# Side-chain swaps in a nanobody against an AcrR family regulator

The starting design was a 123-residue nanobody (VHH), modelled against a mostly helical surface of an AcrR family transcriptional regulator from Actinomycetes. All structures and binding effects described here were computed, and none was measured at the bench.

Target sequence: MSEVTTKERITAAATYLLTEHGAAGVSMRKVAAAVGITPMAIYQYFPDREALLNAVADAAFAELVRRWEAADRPVEADARLREMLVDHVDFALAQPRLYDYMFTARRDQARKFPADFEARKSPTFNLVADAVSAGIDQELFRGDQDIWETSLIFAALLHGLIQLHHGDRIGMPEPAFRALCLRLGERMIDELRV

Starting nanobody: EVQLLESGGGEVQPGGSLRLSCAASGFTVGNALMSWYRQAPGKQREWVSTIDSSGGADYAESVKGRFTISRDNAKNTLYLQMSSLRAEDTAVYYCATFQVSSRGSTVQVYRYWGQGTLVTVKP

Structure prediction before any mutation:
């Protein structure tokens, strides 16, 4: 069984620095210091800072999917969408700087609607699209809906609310904000129902 | 065994200056990413400053221009020079570092803190 690689240690250090200080707090030199290698040696693993930060984002997206798939989820698509919303709000509030980098920051390798999402290149977006599709198959949701645009509505609602919250534009305590997200998410789900 | 011991805290008048020290053992300060954090009464611990192995320094916006992080590699000691102190700088100040290590197939981030030193800026 292989041991944890130096590349994995570098990615973990960069993830930690990003969660503590945001993307601006990550430099190749700081990451190299954190793992105990020279600044020159880090380039054996990542050609530049952007490549390292893309690996951080990719690992974070994979972890969100892994956590989703490891839990016992409802069969009913509307209940699944509600749990996805809860999970994403939990993540955004627990890891605001990582969330911002993954979903809000301008990144060259960020997935672009519609083509990248229709090609299933976004693992977390795929989960939403699959739940919308399942809801149509289950006759919980109307069949006259574009799966990709419907999924984009949920993503836009969620990211918009989180962005307003992180920008201190929502004047309520955290439990009330969570309740607001659930209430607005449920209204969007109701719009889909037969 | 990693150990961090802060000293140099005390009472100071507004506008005054103070230098904090953090004696480190179990690793070489000059090879590490070293940070200062602070925790005011009733508040969350917040980042103040970081210095990397090349001597590059970063600061929280609230202290930029007033605080200077530095180190003395011969003494294996980290410093925070504080000037133009204000009442909102009153806090327990902590020296910190982290190390990334592997155990089997798992990467672990180990975070180390000192015990802290109290800085009080009198009203």
């Amino acid at each position: 069984m292989s041991e944890v690689t130096t590349k994995e240690r570098i990615t973990a250090a960069a993830t930690y620095l990003l969660t503590e200080h945001g993307a601006a707090g990550v430099s190749m030199r700081k990451v190299a210091a954190a793992v105990g290698i020279t600044p020159m040696a880090i380039y054996q693993y990542f050609p530049d800072r952007e490549a390292l930060l893309n690996a951080v984002a990719d690992a974070a997206f994979a972890e969100l999917v892994r956590r989703w798939e490891a839990a016992d989820r409802p069969v009913e698509a509307d209940a699944r969408l509600r749990e996805m919303l809860v999970d994403h709000v939990d993540f955004a509030l627990a890891q605001p700087r990582l969330y911002d980098y993954m979903f809000t920051a301008r990144r060259d390798q960020a997935r672009k609607f519609p083509a990248d999402f229709e090609a299933r290149k976004s693992p977390t977006f795929n989960l939403v699209a699959d739940a919308v599709s399942a809801g149509i198959d289950q006759e919980l949701f109307r069949g006259d809906q574009d799966i990709w645009e419907t999924s984009l509505i949920f993503a836009a609602l969620l990211h918009g609310l989180i962005q307003l919250h992180h920008g201190d534009r929502i004047g309520m305590p955290e439990p009330a904000f969570r309740a607001l997200c659930l209430r607005l998410g449920e209204r969007m789900i109701d719009e889909l129902r037969v | 065994e990693v150990q961090l011991l802060e000293s140099g805290g005390g009472e100071v008048q507004p506008g005054g200056s103070l230098r904090l020290s953090c004696a480190a053992s179990g690793f070489t300060v000059g090879n590490a990413l070293m940070s200062w954090y602070r925790q005011a009464p009733g508040k969350q611990r917040e980042w103040v400053s970081t210095i990397d192995s090349s001597g590059g320094a970063d600061y929280a916006e609230s202290v930029k221009g007033r605080f200077t992080i530095s180190r003395d590699n011969a003494k294996n000691t980290l410093y925070l020079q504080m000037s133009s102190l204000r009442a909102e700088d009153t806090a327990v100040y902590y020296c910190a570092t982290f190390q990334v290590s592997s155990r089997g197939s798992t990467v672990q981030v180990y975070r180390y803190w000192g015990q802290g030193t109290l800085v009080t800026v009198k009203p």

Residues are numbered sequentially along each chain, without an antibody numbering scheme, and every swap was made in the nanobody.

CDR3 supplied much of the starting interface. Its Phe98 lay against target Tyr16, Leu17 and Ala34, while Val100 rested on target Arg9 and Ala13 and made a backbone hydrogen bond to that arginine. Ser102 met target Val4, and Val107 covered target Val4, Glu8, Arg9 and Ala12. Val109 and Arg111 both leaned on target Tyr16, with Arg111 also hydrogen-bonding to it and forming a salt bridge with target Glu20.

In CDR1, Leu33 sat against target Leu17 and Lys30. In CDR2, Ser54 hydrogen-bonded to target Arg29, and Asp58 paired with target Lys30. The framework added a hydrogen bond from Tyr37 to target Glu20 and packing between Trp47 and target His21.

## Trial 1: S53G and S105G

With S53G and S105G, predicted binding was stronger than for the starting design. Ser53 had only grazed target Ala33, as Ser105 had target Val4, and the glycines did the same. Glycine allows backbone angles that may have eased the fit of either loop, but the contacts did not explain the gain. This variant became the working design.

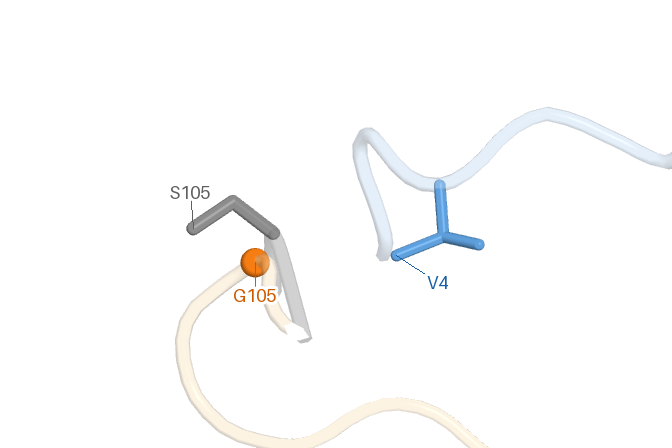
The S105G swap beside target Val4, with the old side chain in gray, the new one in orange and the target in blue. In every panel, a dashed line is a polar contact in that particular model; the description keeps to bonds found in a majority of the models.

## Trial 2: D52G and T106N

D52G and T106N were predicted to weaken binding greatly. Asp52 had been in light contact with target Arg29 and Ala33, and Thr106 with target Val4. The variant could not be placed on the target with confidence, so its contacts were unknown. Removing a negative charge near an arginine may have mattered, although the two swaps were not separated. Neither was kept.

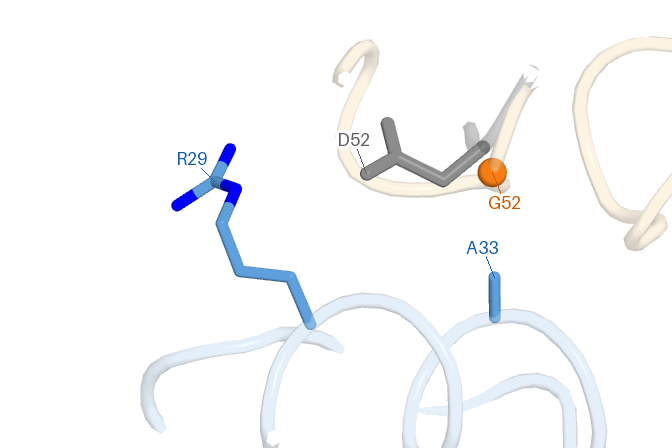
D52G near target Arg29 and Ala33, with the variant laid onto the earlier design's pose.

## Trial 3: L33Q and V107W

The modelled interface deteriorated sharply with L33Q and V107W, and both were discarded. Leu33 had nestled against target Leu17, Lys30 and Ala33, and Val107 against target Val4, Glu8 and Ala12. No reliable binding arrangement emerged afterwards. Glutamine would bring a polar amide into a largely hydrocarbon contact, and tryptophan needs far more room than valine, so either could have spoiled the fit.

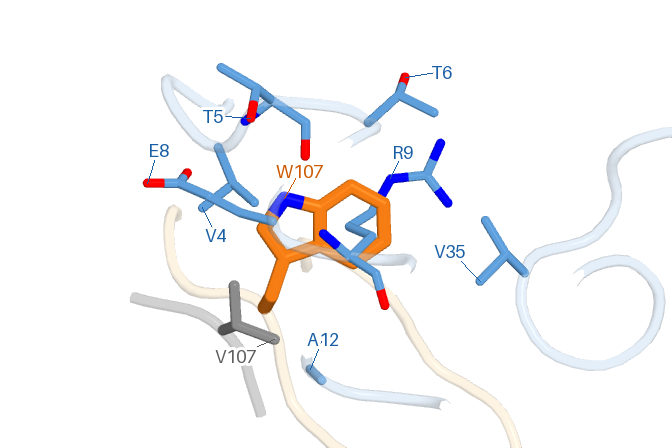
V107W overlaid on the earlier pose, among target residues including Val4, Glu8, Arg9 and Ala12.

## Trial 4: L33W and D52E

After L33W and D52E, predicted binding was much weaker. Leu33 had filled the space by target Leu17, Lys30 and Ala33, while Asp52 skimmed target Arg29 and Ala33. The variant's position was uncertain. Since the swaps preserved hydrophobicity at one site and charge at the other, added size was a plausible cause. The working design stayed as it was.

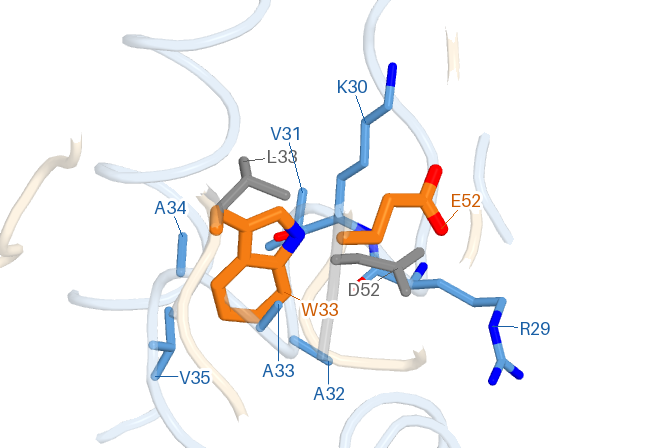
L33W and D52E superimposed on the earlier pose, beside the target stretch from Arg29 to Val35.

## Trial 5: S54D and V100Y

The pair S54D and V100Y caused a large deterioration in the modelled interface and was dropped. Ser54 had hydrogen-bonded to target Arg29, and Val100 had lain against target Arg9 and Ala13. Aspartate could in principle pair with an arginine, but there was no dependable model to show it. A tyrosine ring may have been too large for valine's place against the helix.

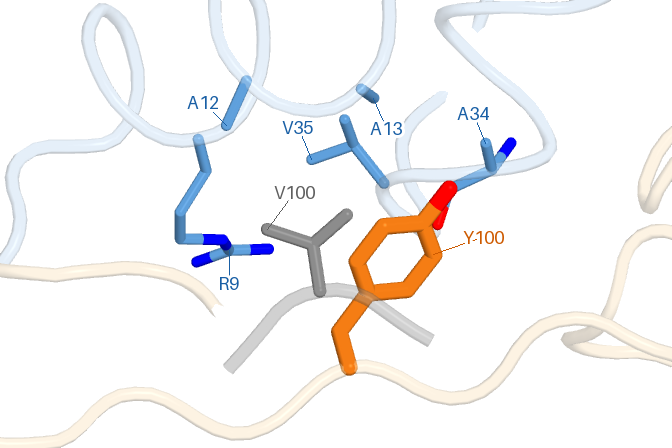
V100Y with target Arg9, Ala12, Ala13, Ala34 and Val35.

## Trial 6: G53S and S54V

G53S and S54V were predicted to strengthen binding. The restored Ser53 settled against target Ala33, which glycine had only brushed. Val54 gave up the serine's hydrogen bond to target Arg29 and instead met target Pro39. A proline ring is a good partner for a small hydrophobic side chain, whereas an exposed hydrogen bond competes with water, so the exchange may have been favorable. Both swaps entered the working design, with their separate shares unknown.

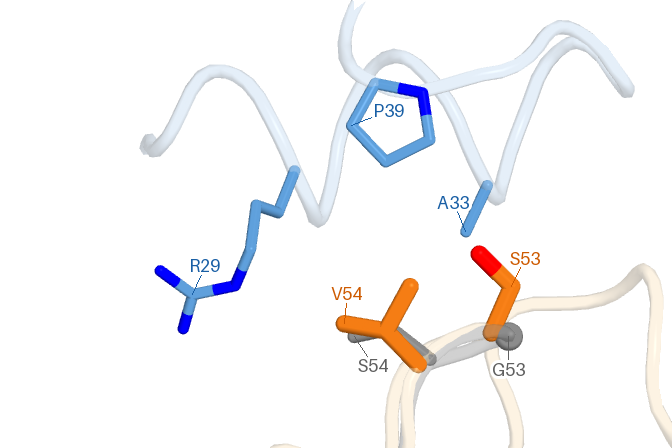
S54V and G53S with target Arg29, Ala33 and Pro39.

## Trial 7: A32V, T106M and R111L

Combining A32V, T106M and R111L made predicted binding far weaker, and none was retained. Ala32 and Thr106 had made only glancing contacts, with target Ala33 and Val4 respectively. Arg111 had both packed against and hydrogen-bonded to target Tyr16, besides forming a salt bridge with target Glu20. Leucine can supply neither polar interaction, which made R111L a reasonable suspect, but the unresolved complex left the cause open.

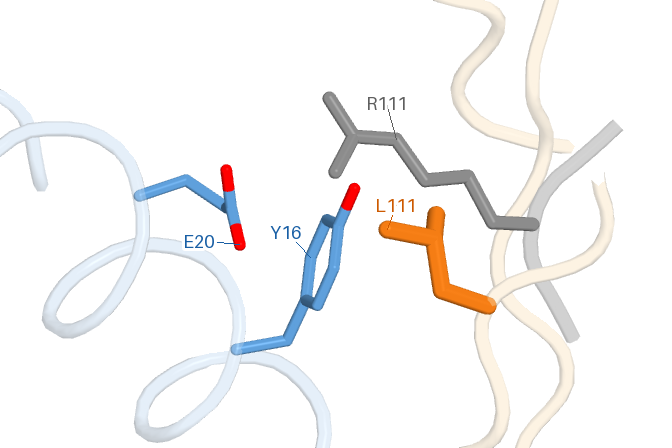
R111L with target Tyr16 and Glu20.

## Trial 8: S53E, F98V and S102Y

With S53E, F98V and S102Y, the modelled interface deteriorated severely. Phe98 had spanned target Ala13, Tyr16, Leu17 and Ala34, while Ser53 adjoined target Ala33 and Ser102 target Val4. No trustworthy contacts could be read for the replacements. Valine may have been too short to fill the hydrophobic patch, and the larger residues may have crowded the two serine sites. The working design was unchanged.

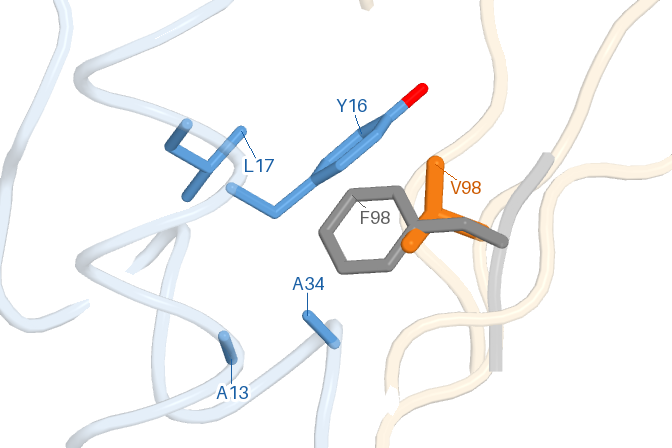
F98V laid onto the earlier pose, with target Ala13, Tyr16, Leu17 and Ala34.

## Trial 9: S102I and G105N

S102I and G105N were predicted to weaken binding substantially and were set aside. Ser102 had rested on target Val4, and Gly105 had lightly touched target Ser2 and Val4. The variant found no well-defined placement. Both swaps added bulk where CDR3 met the target's N-terminal segment, suggesting limited room there or a sensitive loop shape.

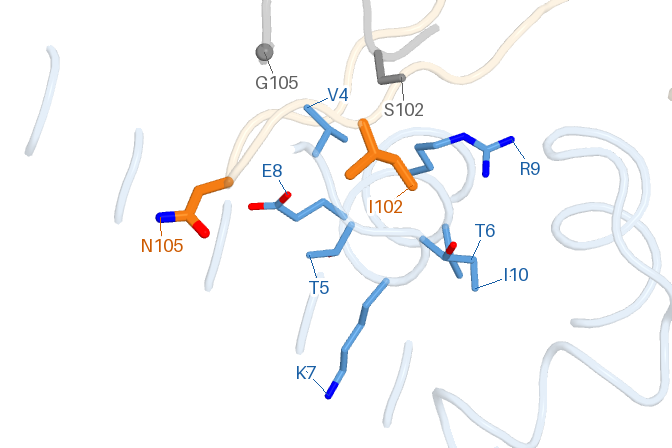
S102I and G105N overlaid on the earlier pose, alongside target Val4 through Ile10.

## Trial 10: S53W and V100W

Introducing S53W and V100W left predicted binding much weaker. Ser53 had sat against target Ala33, and Val100 among target Arg9, Ala13 and Val35. Small side chains packing near alanines can bring two backbones close, leaving little space for an indole ring. Crowding remained an inference because the variant's orientation was unreliable. Neither swap was carried forward.

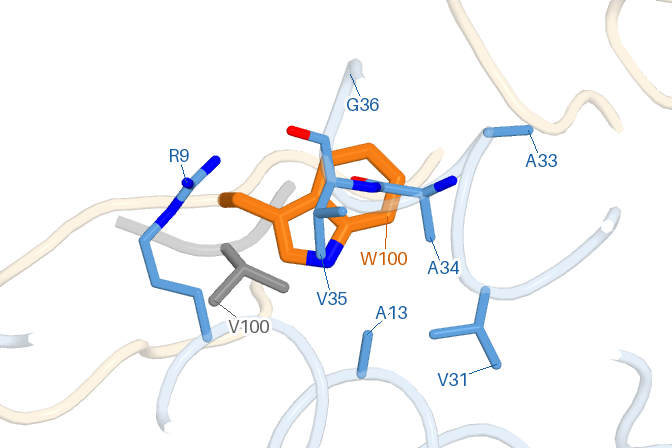
V100W superimposed on the earlier pose, with target residues including Arg9, Ala13 and Val35.

## Trial 11: V100W and S102K

V100W together with S102K made the modelled interface deteriorate markedly, so the working design was retained. Val100 had contacted target Arg9, Ala13 and Val35, and Ser102 target Val4, but the new contacts could not be established. Once again a large aromatic at position 100 accompanied a large predicted loss. That pattern fitted a size limit, although a second swap had been present each time.

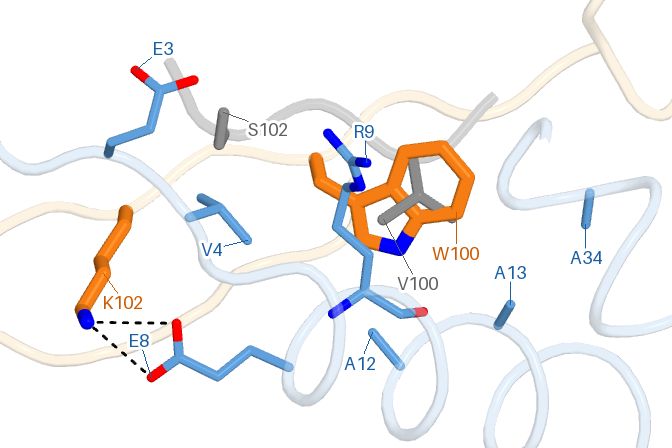
V100W and S102K among target residues including Val4, Glu8, Arg9 and Ala13.

## Trial 12: D52Q, V54H and S102I

For D52Q, V54H and S102I, predicted binding was far weaker. In the working design, Asp52 now formed a salt bridge with target Arg29, while Val54 lay on target Pro39 and Ser102 on target Val4. Glutamine removed the charge needed for that bridge, and the other swaps enlarged compact side chains. Without a credible model of the complex, these possible costs could not be distinguished. All three swaps were dropped.

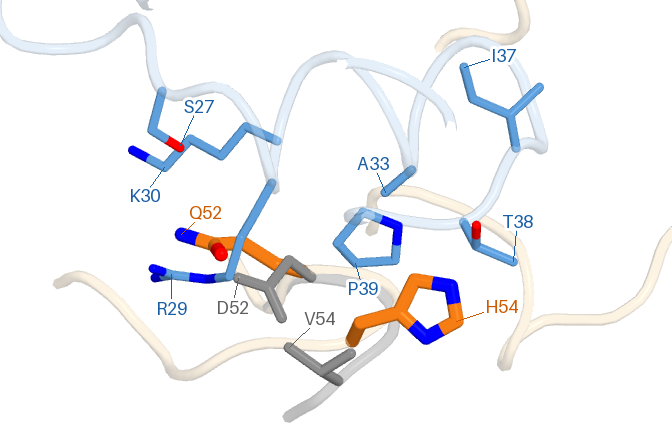
D52Q and V54H laid onto the earlier pose, near target residues including Arg29, Lys30 and Pro39.

## Trial 13: N31V, D52Q and V109M

N31V, D52Q and V109M were predicted to weaken binding greatly, and none was adopted. Asn31 had skirted target Ala33 and Gly36, Asp52 had paired with target Arg29, and Val109 had fitted against target Ala12 and Tyr16. How the variant would sit was unclear. Loss of the salt bridge was again a possible cause, as was a poor fit of the longer methionine against the helix.

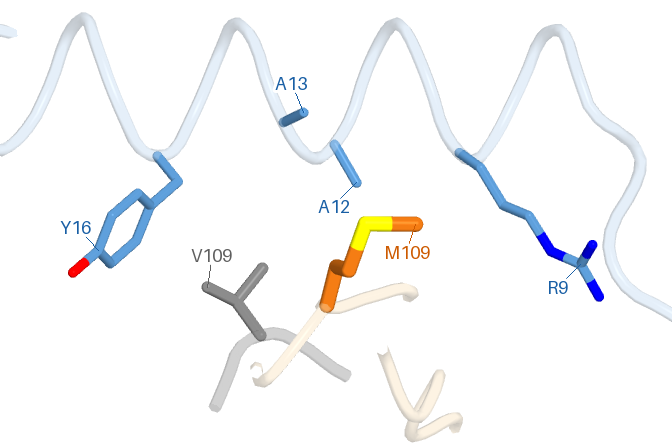
V109M with target Arg9, Ala12, Ala13 and Tyr16.

## Trial 14: S102R and G105S

Following S102R and G105S, the modelled interface deteriorated steeply. Ser102 had abutted target Val4, with Gly105 just reaching target Ser2 and Val4, and no convincing arrangement replaced those contacts. Tyrosine, isoleucine, lysine and now arginine at position 102 had all appeared in variants with large predicted losses. This suggested a need for a small residue, though none had been tested alone. The working design stood.

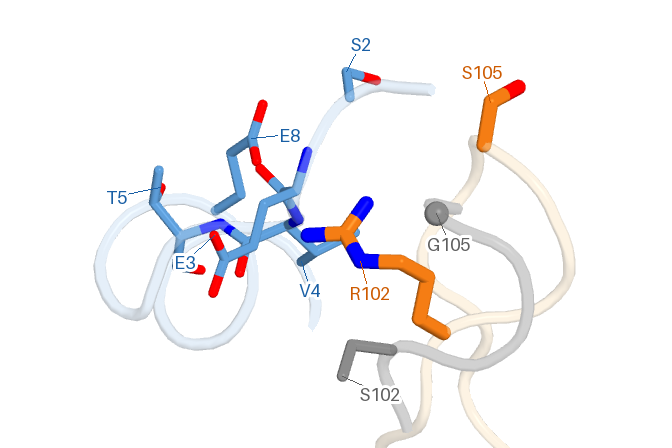
S102R and G105S overlaid on the earlier pose, with target Ser2, Glu3, Val4, Thr5 and Glu8.

## Trial 15: S53T and F98L

S53T and F98L left predicted binding about the same. Thr53 met target Ala33 as serine had. Leu98 preserved the phenylalanine's packing with target Tyr16, Leu17 and Ala34, but both position 98 and Val100 lost their packing with target Ala13. The patch therefore seemed to accept a sizeable aliphatic side chain in place of a ring. The swaps were not taken into the working design.

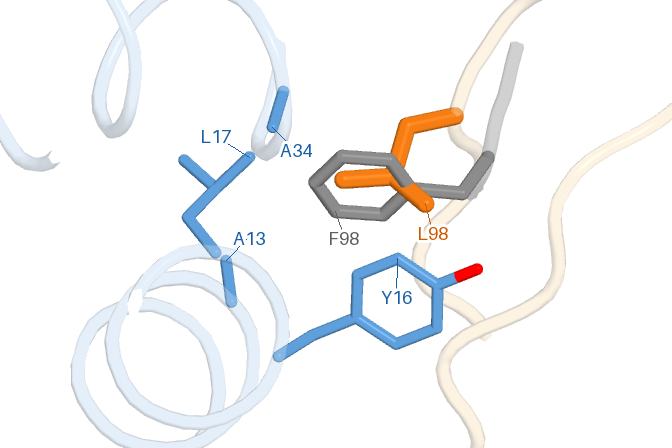
F98L with target Ala13, Tyr16, Leu17 and Ala34.

## Trial 16: D52L and S102G

With D52L and S102G, predicted binding was weaker, and the pair was not kept. Leu52 lay along target Arg29 and Lys30 but could not reproduce the aspartate's salt bridge. Gly102 only grazed target Val4 and Arg9, whereas serine had packed against the valine. Leu33 also lost its packing with target Leu17 and Ala33. The new hydrophobic contact apparently did not make up for these combined losses.

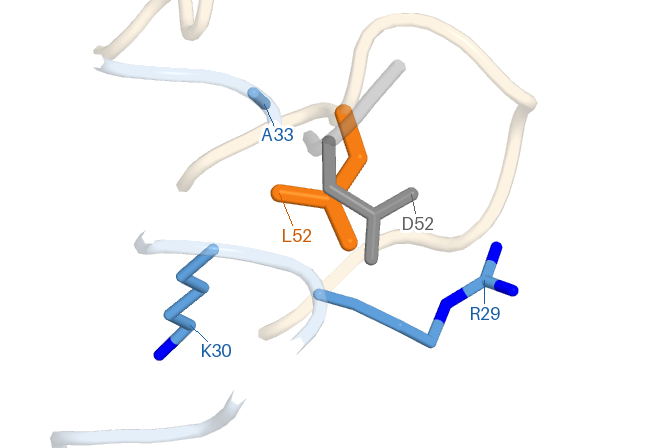
D52L with target Arg29, Lys30 and Ala33.

## Trial 17: N31S, F98L and Y110K

After N31S, F98L and Y110K, the modelled interface improved, and all three joined the working design. Ser31, like asparagine, made only faint contact with target Ala33 and Gly36. Leu98 again held target Tyr16, Leu17 and Ala34, while packing with target Ala13 was lost at positions 98 and 100. Neither tyrosine nor lysine at position 110 touched the target consistently. These contacts did not account for the gain, and no single swap could be credited.

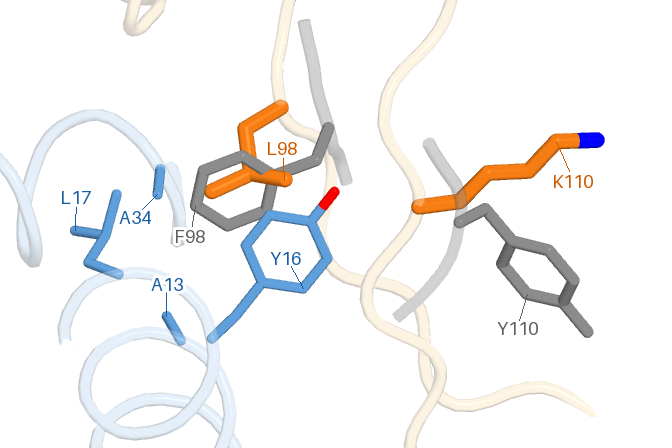
F98L and Y110K, shown with target Ala13, Tyr16, Leu17 and Ala34.

## Trial 18: S31N, G105S and Q108P

S31N, G105S and Q108P produced essentially no change in predicted binding. Position 31 still brushed target Ala33 and Gly36, Ser105 lost the glycine's light touch on target Ser2 and Val4, and position 108 had no steady contact in either form. Nearby, Ser101 gained a backbone hydrogen bond to target Arg9. Ser102 shifted its packing from target Val4 to target Arg9 and formed a backbone-to-backbone hydrogen bond with that valine, while Val107 lost packing with target Arg9 and Ala12. Gains and losses appeared to cancel, and the working design was left unchanged.

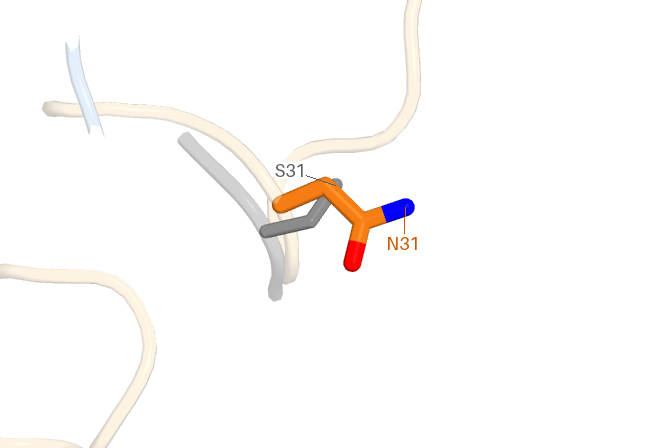
S31N, with no target residue close enough to be drawn.

## The final design

The best design overall came from trial 17 and differed from the start by N31S, S54V, F98L, S105G and Y110K. Its predicted binding was far stronger than that of the starting design, although confidence in its modelled interface was only moderate.

Final nanobody: EVQLLESGGGEVQPGGSLRLSCAASGFTVGSALMSWYRQAPGKQREWVSTIDSVGGADYAESVKGRFTISRDNAKNTLYLQMSSLRAEDTAVYYCATLQVSSRGGTVQVKRYWGQGTLVTVKP

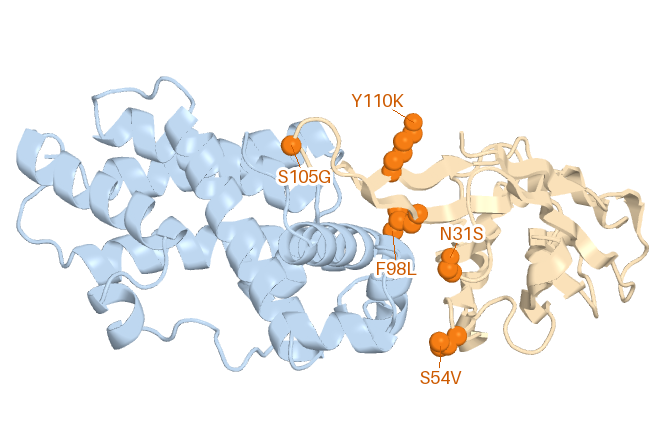
The whole final complex, with the target in pale blue, the binder in pale orange and the side chains that differ from the start as orange spheres.

## What the predictions favored

The predictions favored a hydrophobic center built from moderately sized side chains. Binder Leu33 and Leu98 shared target Leu17 and Ala34, with phenylalanine also accommodated at position 98. Compact valines suited the surrounding sites: Val100 on target Arg9 and Val35, Val107 on target Val4, Arg9 and Ala12, Val109 on target Ala12 and Tyr16, and Val54 on target Arg29 and Pro39.

Around this center, the preferred models matched the target's charges. Binder Asp52 and Asp58 paired with target Arg29 and Lys30, and binder Arg111 with target Glu20. Asp58 and the framework contacts from Tyr37 and Trp47 were never varied, so their importance was untested. Small residues were favored at the loop edges, notably serine at binder position 102.

The changes to avoid, on these predictions, were large aromatics at binder position 100, bulky residues at 102 and replacement of Asp52. Less evidence argued against replacing Leu33 or Arg111, enlarging positions 107 and 109, or shrinking position 98 to valine. Because every trial combined swaps, these preferences were inferences from patterns across variants.